Minibinder variants against a Sphingomonas helix-turn-helix protein

The target is a helix-turn-helix protein from Sphingomonas: MMLRAEKRVRSAVSGGTAVVDSGITFADRVAKGRSRLGLTKRELALRAGLAPRTVTRIEAGAPVSSESKLALQHALGLLPPTAEGGDDADRDMSDVAIGRRLRDLRRARGPLRLALLAWMLGNVTEATLSRIERGLCRPRVGWSDFITDDYALALGFACAKDLGDEIGVET

The starting binder, which serves as the first reference: SNLSPEEREELREALRDRLNDIFLAIGAEMLRRHRRILAADPGDEEAYRELDEMHKAATKAYRRMSREIDAI

The predicted pose of the binder on its target:
Amino acid sequence: MMLRAEKRVRSAVSGGTAVVDSGITFADRVAKGRSRLGLTKRELALRAGLAPRTVTRIEAGAPVSSESKLALQHALGLLPPTAEGGDDADRDMSDVAIGRRLRDLRRARGPLRLALLAWMLGNVTEATLSRIERGLCRPRVGWSDFITDDYALALGFACAKDLGDEIGVET
Amino acid sequence: SNLSPEEREELREALRDRLNDIFLAIGAEMLRRHRRILAADPGDEEAYRELDEMHKAATKAYRRMSREIDAI
Repeated sequence: MMLRAEKRVRSAVSGGTAVVDSGITFADRVAKGRSRLGLTKRELALRAGLAPRTVTRIEAGAPVSSESKLALQHALGLLPPTAEGGDDADRDMSDVAIGRRLRDLRRARGPLRLALLAWMLGNVTEATLSRIERGLCRPRVGWSDFITDDYALALGFACAKDLGDEIGVET
Repeated sequence: SNLSPEEREELREALRDRLNDIFLAIGAEMLRRHRRILAADPGDEEAYRELDEMHKAATKAYRRMSREIDAI
């Protein structure tokens, strides 16, 4: 998760939350997601912690590093494919329980507002955090995409592993 | 000033990068303050209200500065 800490500030100010799904290329998903949110390429780059030129090249089909792909997915509120095509009706109940636990932990800490938490984390939008807490988001590569050290610290845990143990996920 | 479109874009990018660096530091400071509240008294509603007001002010400032950069 070192990628997330590096890009934290650039994603701190949340925008829209539209999710783009389908079997289209990643470049097309980025362009459609950006358009749905009403963002310029520059604004998307800012949210993702990337150069605007990098976003232009990715939308044109250039190869995408794993770090850049993840940053763009978070900035656009895109879900891993396991969450595609579904809303509340398709939610996994373990994801709902995990999300509820995260929400309960957050509300017990202050309460900590989602907008402020997103800003502290820097690599995730308020909308994405809301979807996680509602069980509408499951990372394809695992919970380590979302359960970072900063997230854990904000919820009063020493590290990502400790938060993961509390909510029953591997980090 | 008589900058080319390309020179204006480069200036906007440089200023945006600087703005983001500043707000990275502010975000990190907000997390540090939140952790201090958790360690001292997690039920201190006044401390959390103050933190929330700082967040609102910083968000407003960021949005204003971003609009000013876009206008270049």

All structures are predicted, and each binding outcome is computed from the modelled interface rather than measured.

The first mutant carries p.His55Asp, and its predicted affinity falls steeply. In the reference, His55 on the binder's second helix rests against target residues Ala115, Leu116 and Trp119. With aspartate, no reliable complex emerges, probably because a short, charged side chain covers this nonpolar patch poorly.

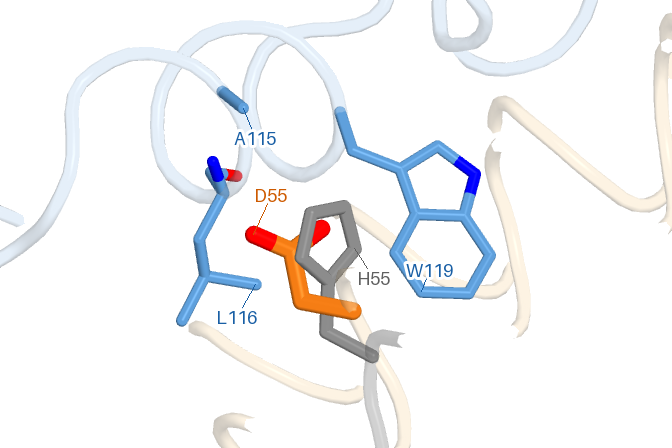
Substitution p.His55Asp on the reference pose, with the old side chain gray, the new one orange, and target Ala115, Leu116 and Trp119 blue. Here and below, any dashes link polar atoms that lie close in one sampled model; the description keeps to bonds found in a majority of the models.

With p.Gly27Gln, predicted affinity also falls far below the reference. Gly27, on the binder's first helix, just grazes target Trp119 and Met120, and the mutant's placement is uncertain. Glycine's lack of a side chain may let the helix approach more closely than glutamine allows.

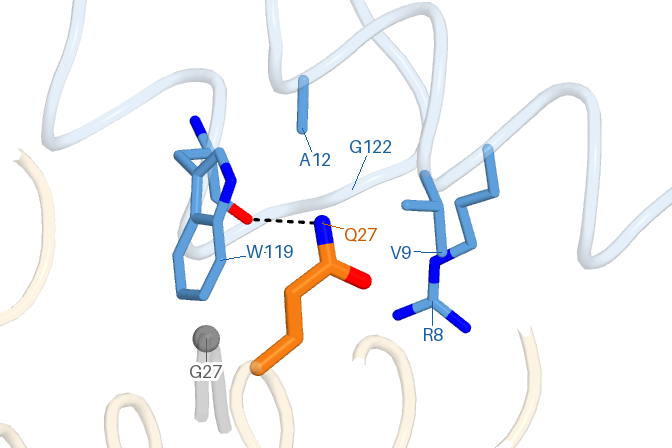
Substitution p.Gly27Gln with target Arg8, Val9, Ala12, Trp119 and Gly122.

The next mutant combines p.Glu13Leu + p.Lys56Asp, and predicted affinity rises. Binder position 13, in the first helix, has no persistent target contact before or after. In the second helix, Asp56 forms a salt bridge with target Arg113, where lysine had no stable partner. Charge reversal beside an arginine is a plausible cause, though the binder also shifts and neither substitution is tested alone. This mutant becomes the reference.

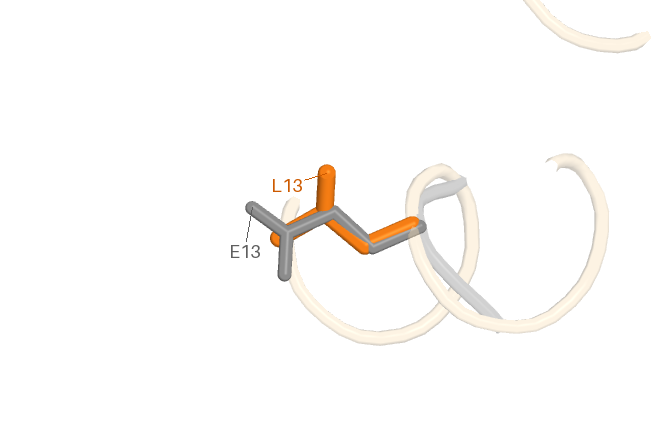
Substitution p.Glu13Leu, with no target residue near enough to draw.

Introducing p.Arg35Asp makes predicted affinity fall sharply. Arg35 in the binder's first helix lies against target Leu153, whereas the mutant finds no convincing binding position. Aspartate lacks arginine's long hydrocarbon stem and probably makes a poor neighbour for leucine.

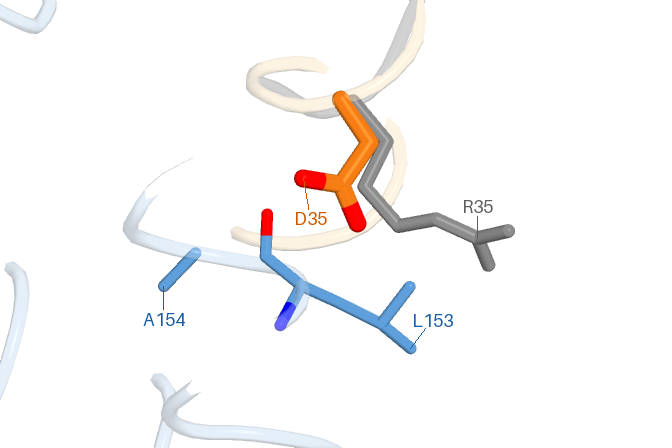
Substitution p.Arg35Asp on the reference pose, beside target Leu153 and Ala154.

For p.Leu24Ser + p.Asp56Glu, predicted affinity falls. The binder shifts, first-helix position 24 loses its contact with target Gly122, and position 56 loses its salt bridge to target Arg113. Glutamate keeps the negative charge, so side-chain length may matter to that bridge, but either substitution could account for the decline. Neither is kept.

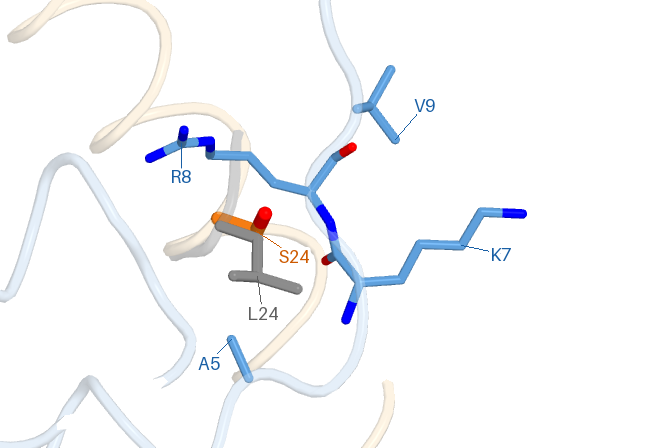
Substitution p.Leu24Ser with target Ala5, Lys7, Arg8 and Val9.

The pair p.Gly27Ile + p.Leu31Pro brings a large fall in predicted affinity. In the reference, binder Leu31 sits against target Met120, Asp150 and Ala154, one helical turn from the binder's Gly27. The mutant cannot be placed reliably. Isoleucine may crowd target Trp119 and Met120, while proline may both distort the first helix and give up leucine's packing.

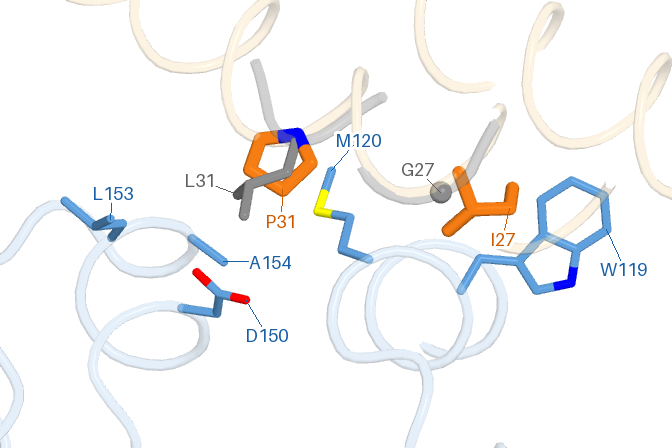
Substitutions p.Gly27Ile + p.Leu31Pro on the reference pose, with target Trp119, Met120, Asp150 and Ala154.

With p.Met30Gly + p.Leu38Tyr, predicted affinity falls heavily. These first-helix positions normally meet the target through Met30 against its Leu116 and Leu38 against its Arg109, but the mutant's interface is unresolved. Glycine removes a nonpolar side chain and tends to loosen helices, and tyrosine may fit poorly in leucine's place. Their effects cannot be separated.

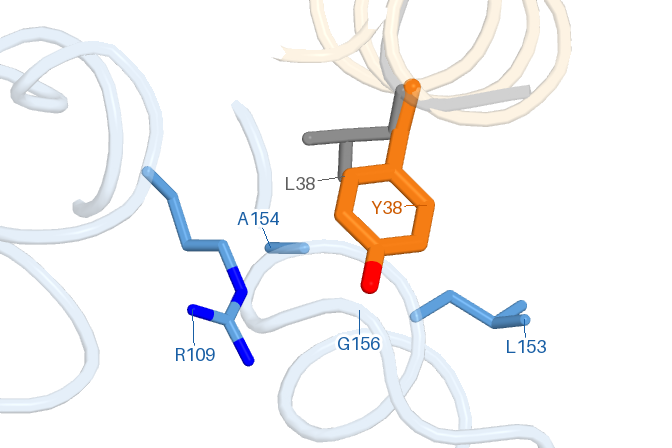
Substitution p.Leu38Tyr on the reference pose, with target Arg109, Leu153, Ala154 and Gly156.

The single substitution p.Gly27Arg causes a steep fall in predicted affinity. Glycine's light touch on target Trp119 and Met120 gives way to an ill-defined complex. Together with the glutamine mutant, this suggests that binder position 27 has no room for a long side chain, charged or neutral.

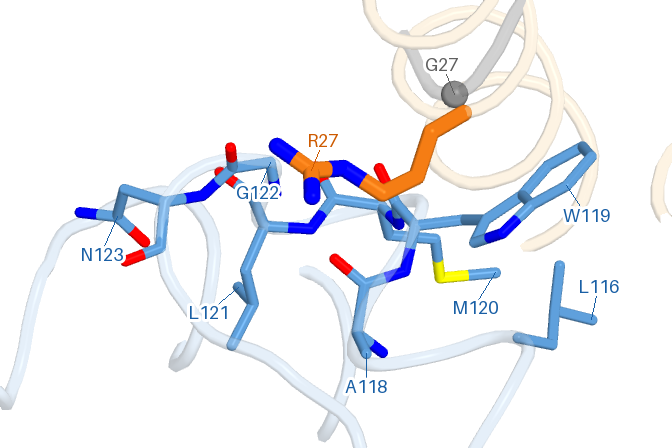
Substitution p.Gly27Arg on the reference pose, with target residues including Trp119, Met120 and Gly122.

In the mutant p.Asp52Tyr + p.Thr59Phe, predicted affinity falls a long way. On the reference's second helix, Asp52 lies along target Arg113 and forms a salt bridge with it, while Thr59 only brushes target Trp119. The mutant yields no trustworthy arrangement. Losing the charge pair, crowding the tryptophan with a new ring, or both could be responsible.

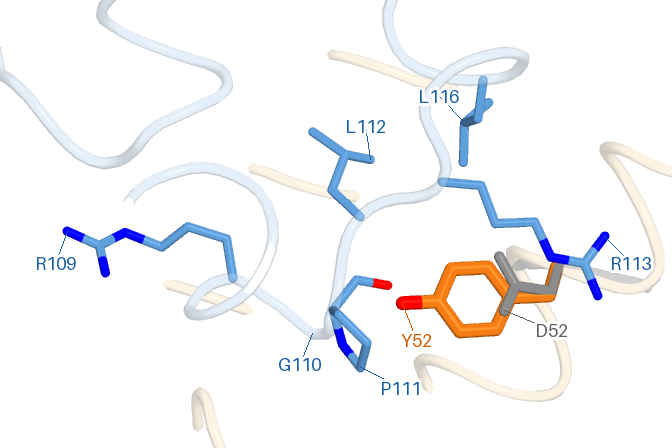
Substitution p.Asp52Tyr on the reference pose, with target residues including Leu112, Arg113 and Leu116.

Combining p.Phe23Leu + p.Leu31Ala makes predicted affinity fall sharply. In the reference's first helix, Phe23 contacts target Trp119, and Leu31 contacts target Met120, Asp150 and Ala154. Both side chains shrink, and the binder's position becomes uncertain. Alanine may leave a gap where leucine sat, although this pair does not isolate that effect.

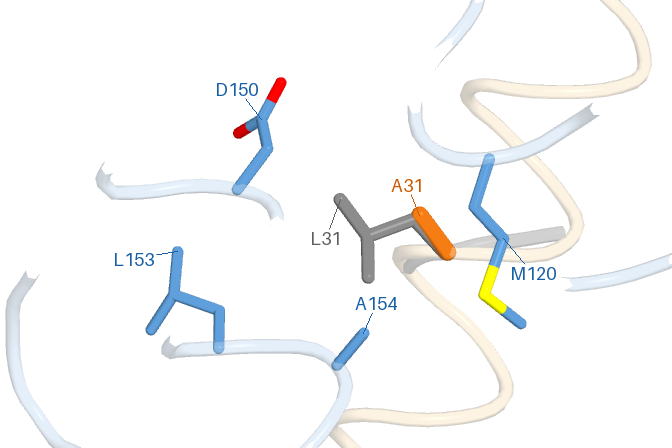
Substitution p.Leu31Ala on the reference pose, with target Met120, Asp150, Leu153 and Ala154.

With p.Phe23Lys, predicted affinity rises sharply. Lysine lies against target Trp119, as phenylalanine did, but the binder repositions and its Tyr62 now meets that tryptophan too. A flexible hydrocarbon stem ending in a positive charge can suit an aromatic ring, so the gain may come from lysine itself, from the added tyrosine contact, or from both. This mutant is the new reference, retaining Leu13 and Asp56.

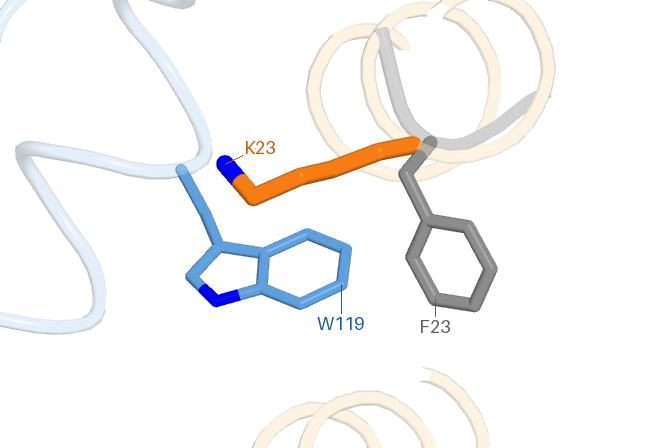
Substitution p.Phe23Lys beside target Trp119.

For p.Met30Phe + p.Arg35Trp, predicted affinity rises. Binder Phe30 touches the same target residues that methionine does in the reference: Leu116, Trp119 and Met120. Binder Trp35 keeps the contact with target Leu153 and extends to target Gly156. The broad rings may cover these surfaces more fully, though the binder moves again and neither substitution can be credited alone. Both join the reference.

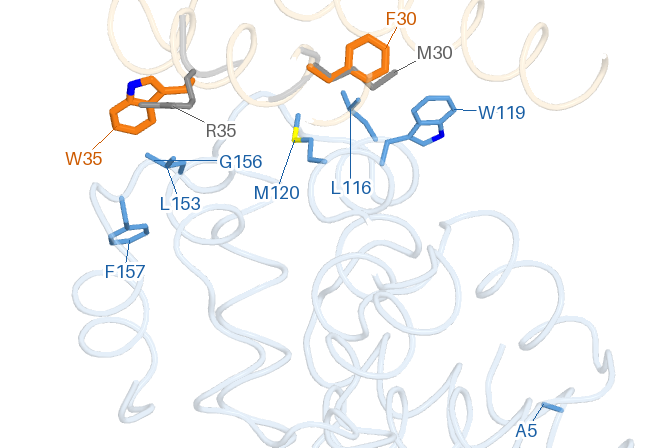
Substitutions p.Met30Phe + p.Arg35Trp with target residues including Leu116, Trp119, Met120, Leu153 and Gly156.

The pair p.His34Tyr + p.Tyr48Ala produces a large fall in predicted affinity. His34 in the binder's first helix nestles among target Leu112, Met120 and Ala154 and hydrogen bonds to the Ala154 backbone. Tyr48 in the second helix covers target Arg109 and Gly110. The mutant has no dependable bound model. A longer ring at 34 may spoil the hydrogen bond, and alanine at 48 probably cannot reach the target loop.

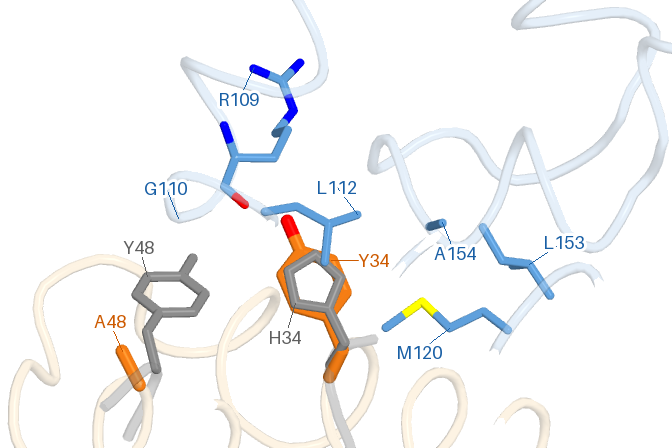
Substitutions p.His34Tyr + p.Tyr48Ala on the reference pose, with target Arg109, Gly110, Leu112, Met120 and Ala154.

When p.Tyr62Val is introduced, predicted affinity falls. Valine at this second-helix position still touches target Trp119, and binder Lys23 even gains a backbone hydrogen bond to that residue, so the contacts alone do not explain the result. Valine's smaller surface or weaker preference for helices may contribute. The reference keeps Tyr62.

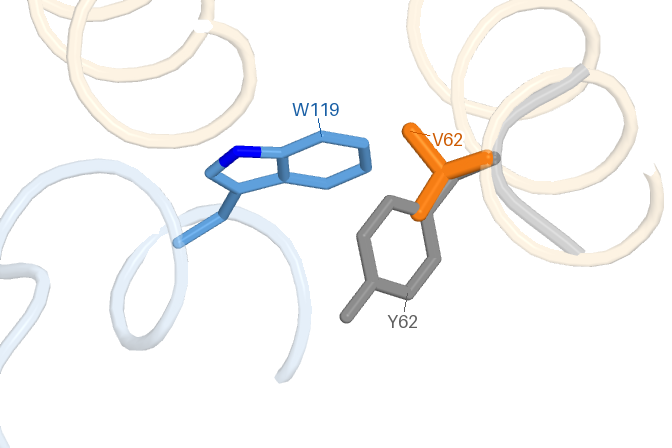
Substitution p.Tyr62Val beside target Trp119.

With p.Leu31Val + p.Leu38Pro, predicted affinity falls steeply. In the reference, binder Leu31 contacts target Met120, Asp150, Leu153 and Ala154, and binder Leu38 contacts target Arg109. The mutant settles into no clear position. Valine may be too short to fill leucine's place, and proline may disrupt the first helix.

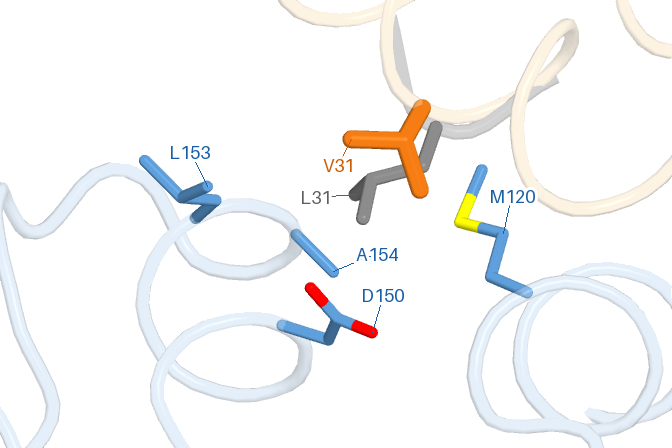
Substitution p.Leu31Val on the reference pose, with target Met120, Asp150, Leu153 and Ala154.

The highest-ranked design carries p.Glu13Leu + p.Phe23Lys + p.Met30Phe + p.Arg35Trp + p.Lys56Asp. Its predicted affinity is far above that of the starting binder, and its interface is modelled with confidence. Its sequence: SNLSPEEREELRLALRDRLNDIKLAIGAEFLRRHWRILAADPGDEEAYRELDEMHDAATKAYRRMSREIDAI

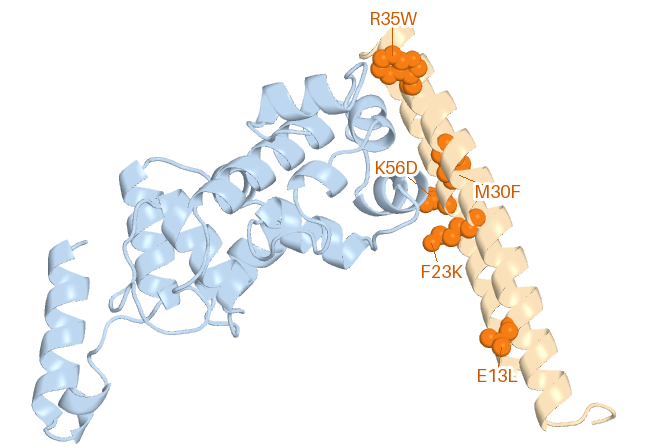
The whole final complex, with the target pale blue, the binder pale orange and the side chains that differ from the start as orange spheres.

Against this target, the predictions favor two helices that together cover its Leu116, Trp119 and Met120. Binder Lys23, Ile26, Phe30, His55, Ala58 and Tyr62 surround the tryptophan, and binder Leu51 adds cover on the leucine. Single substitutions support lysine over phenylalanine at 23, histidine over aspartate at 55, tyrosine over valine at 62, and glycine over long side chains at 27.

Around that core, the evidence comes mostly from paired substitutions and is less certain. Near target Leu153 and Ala154, the models favor a binder with leucine at 31, a hydrogen-bonding histidine at 34 and a large side chain such as tryptophan at 35. Binder Leu38 and Tyr48 meet target Arg109, and aspartates at binder positions 52 and 56 pair with target Arg113. The predictions argue against aspartate at 35 or 55, bulk at 27 and possibly 59, proline within the first helix, and trimming the side chains at 24, 30, 31 or 48.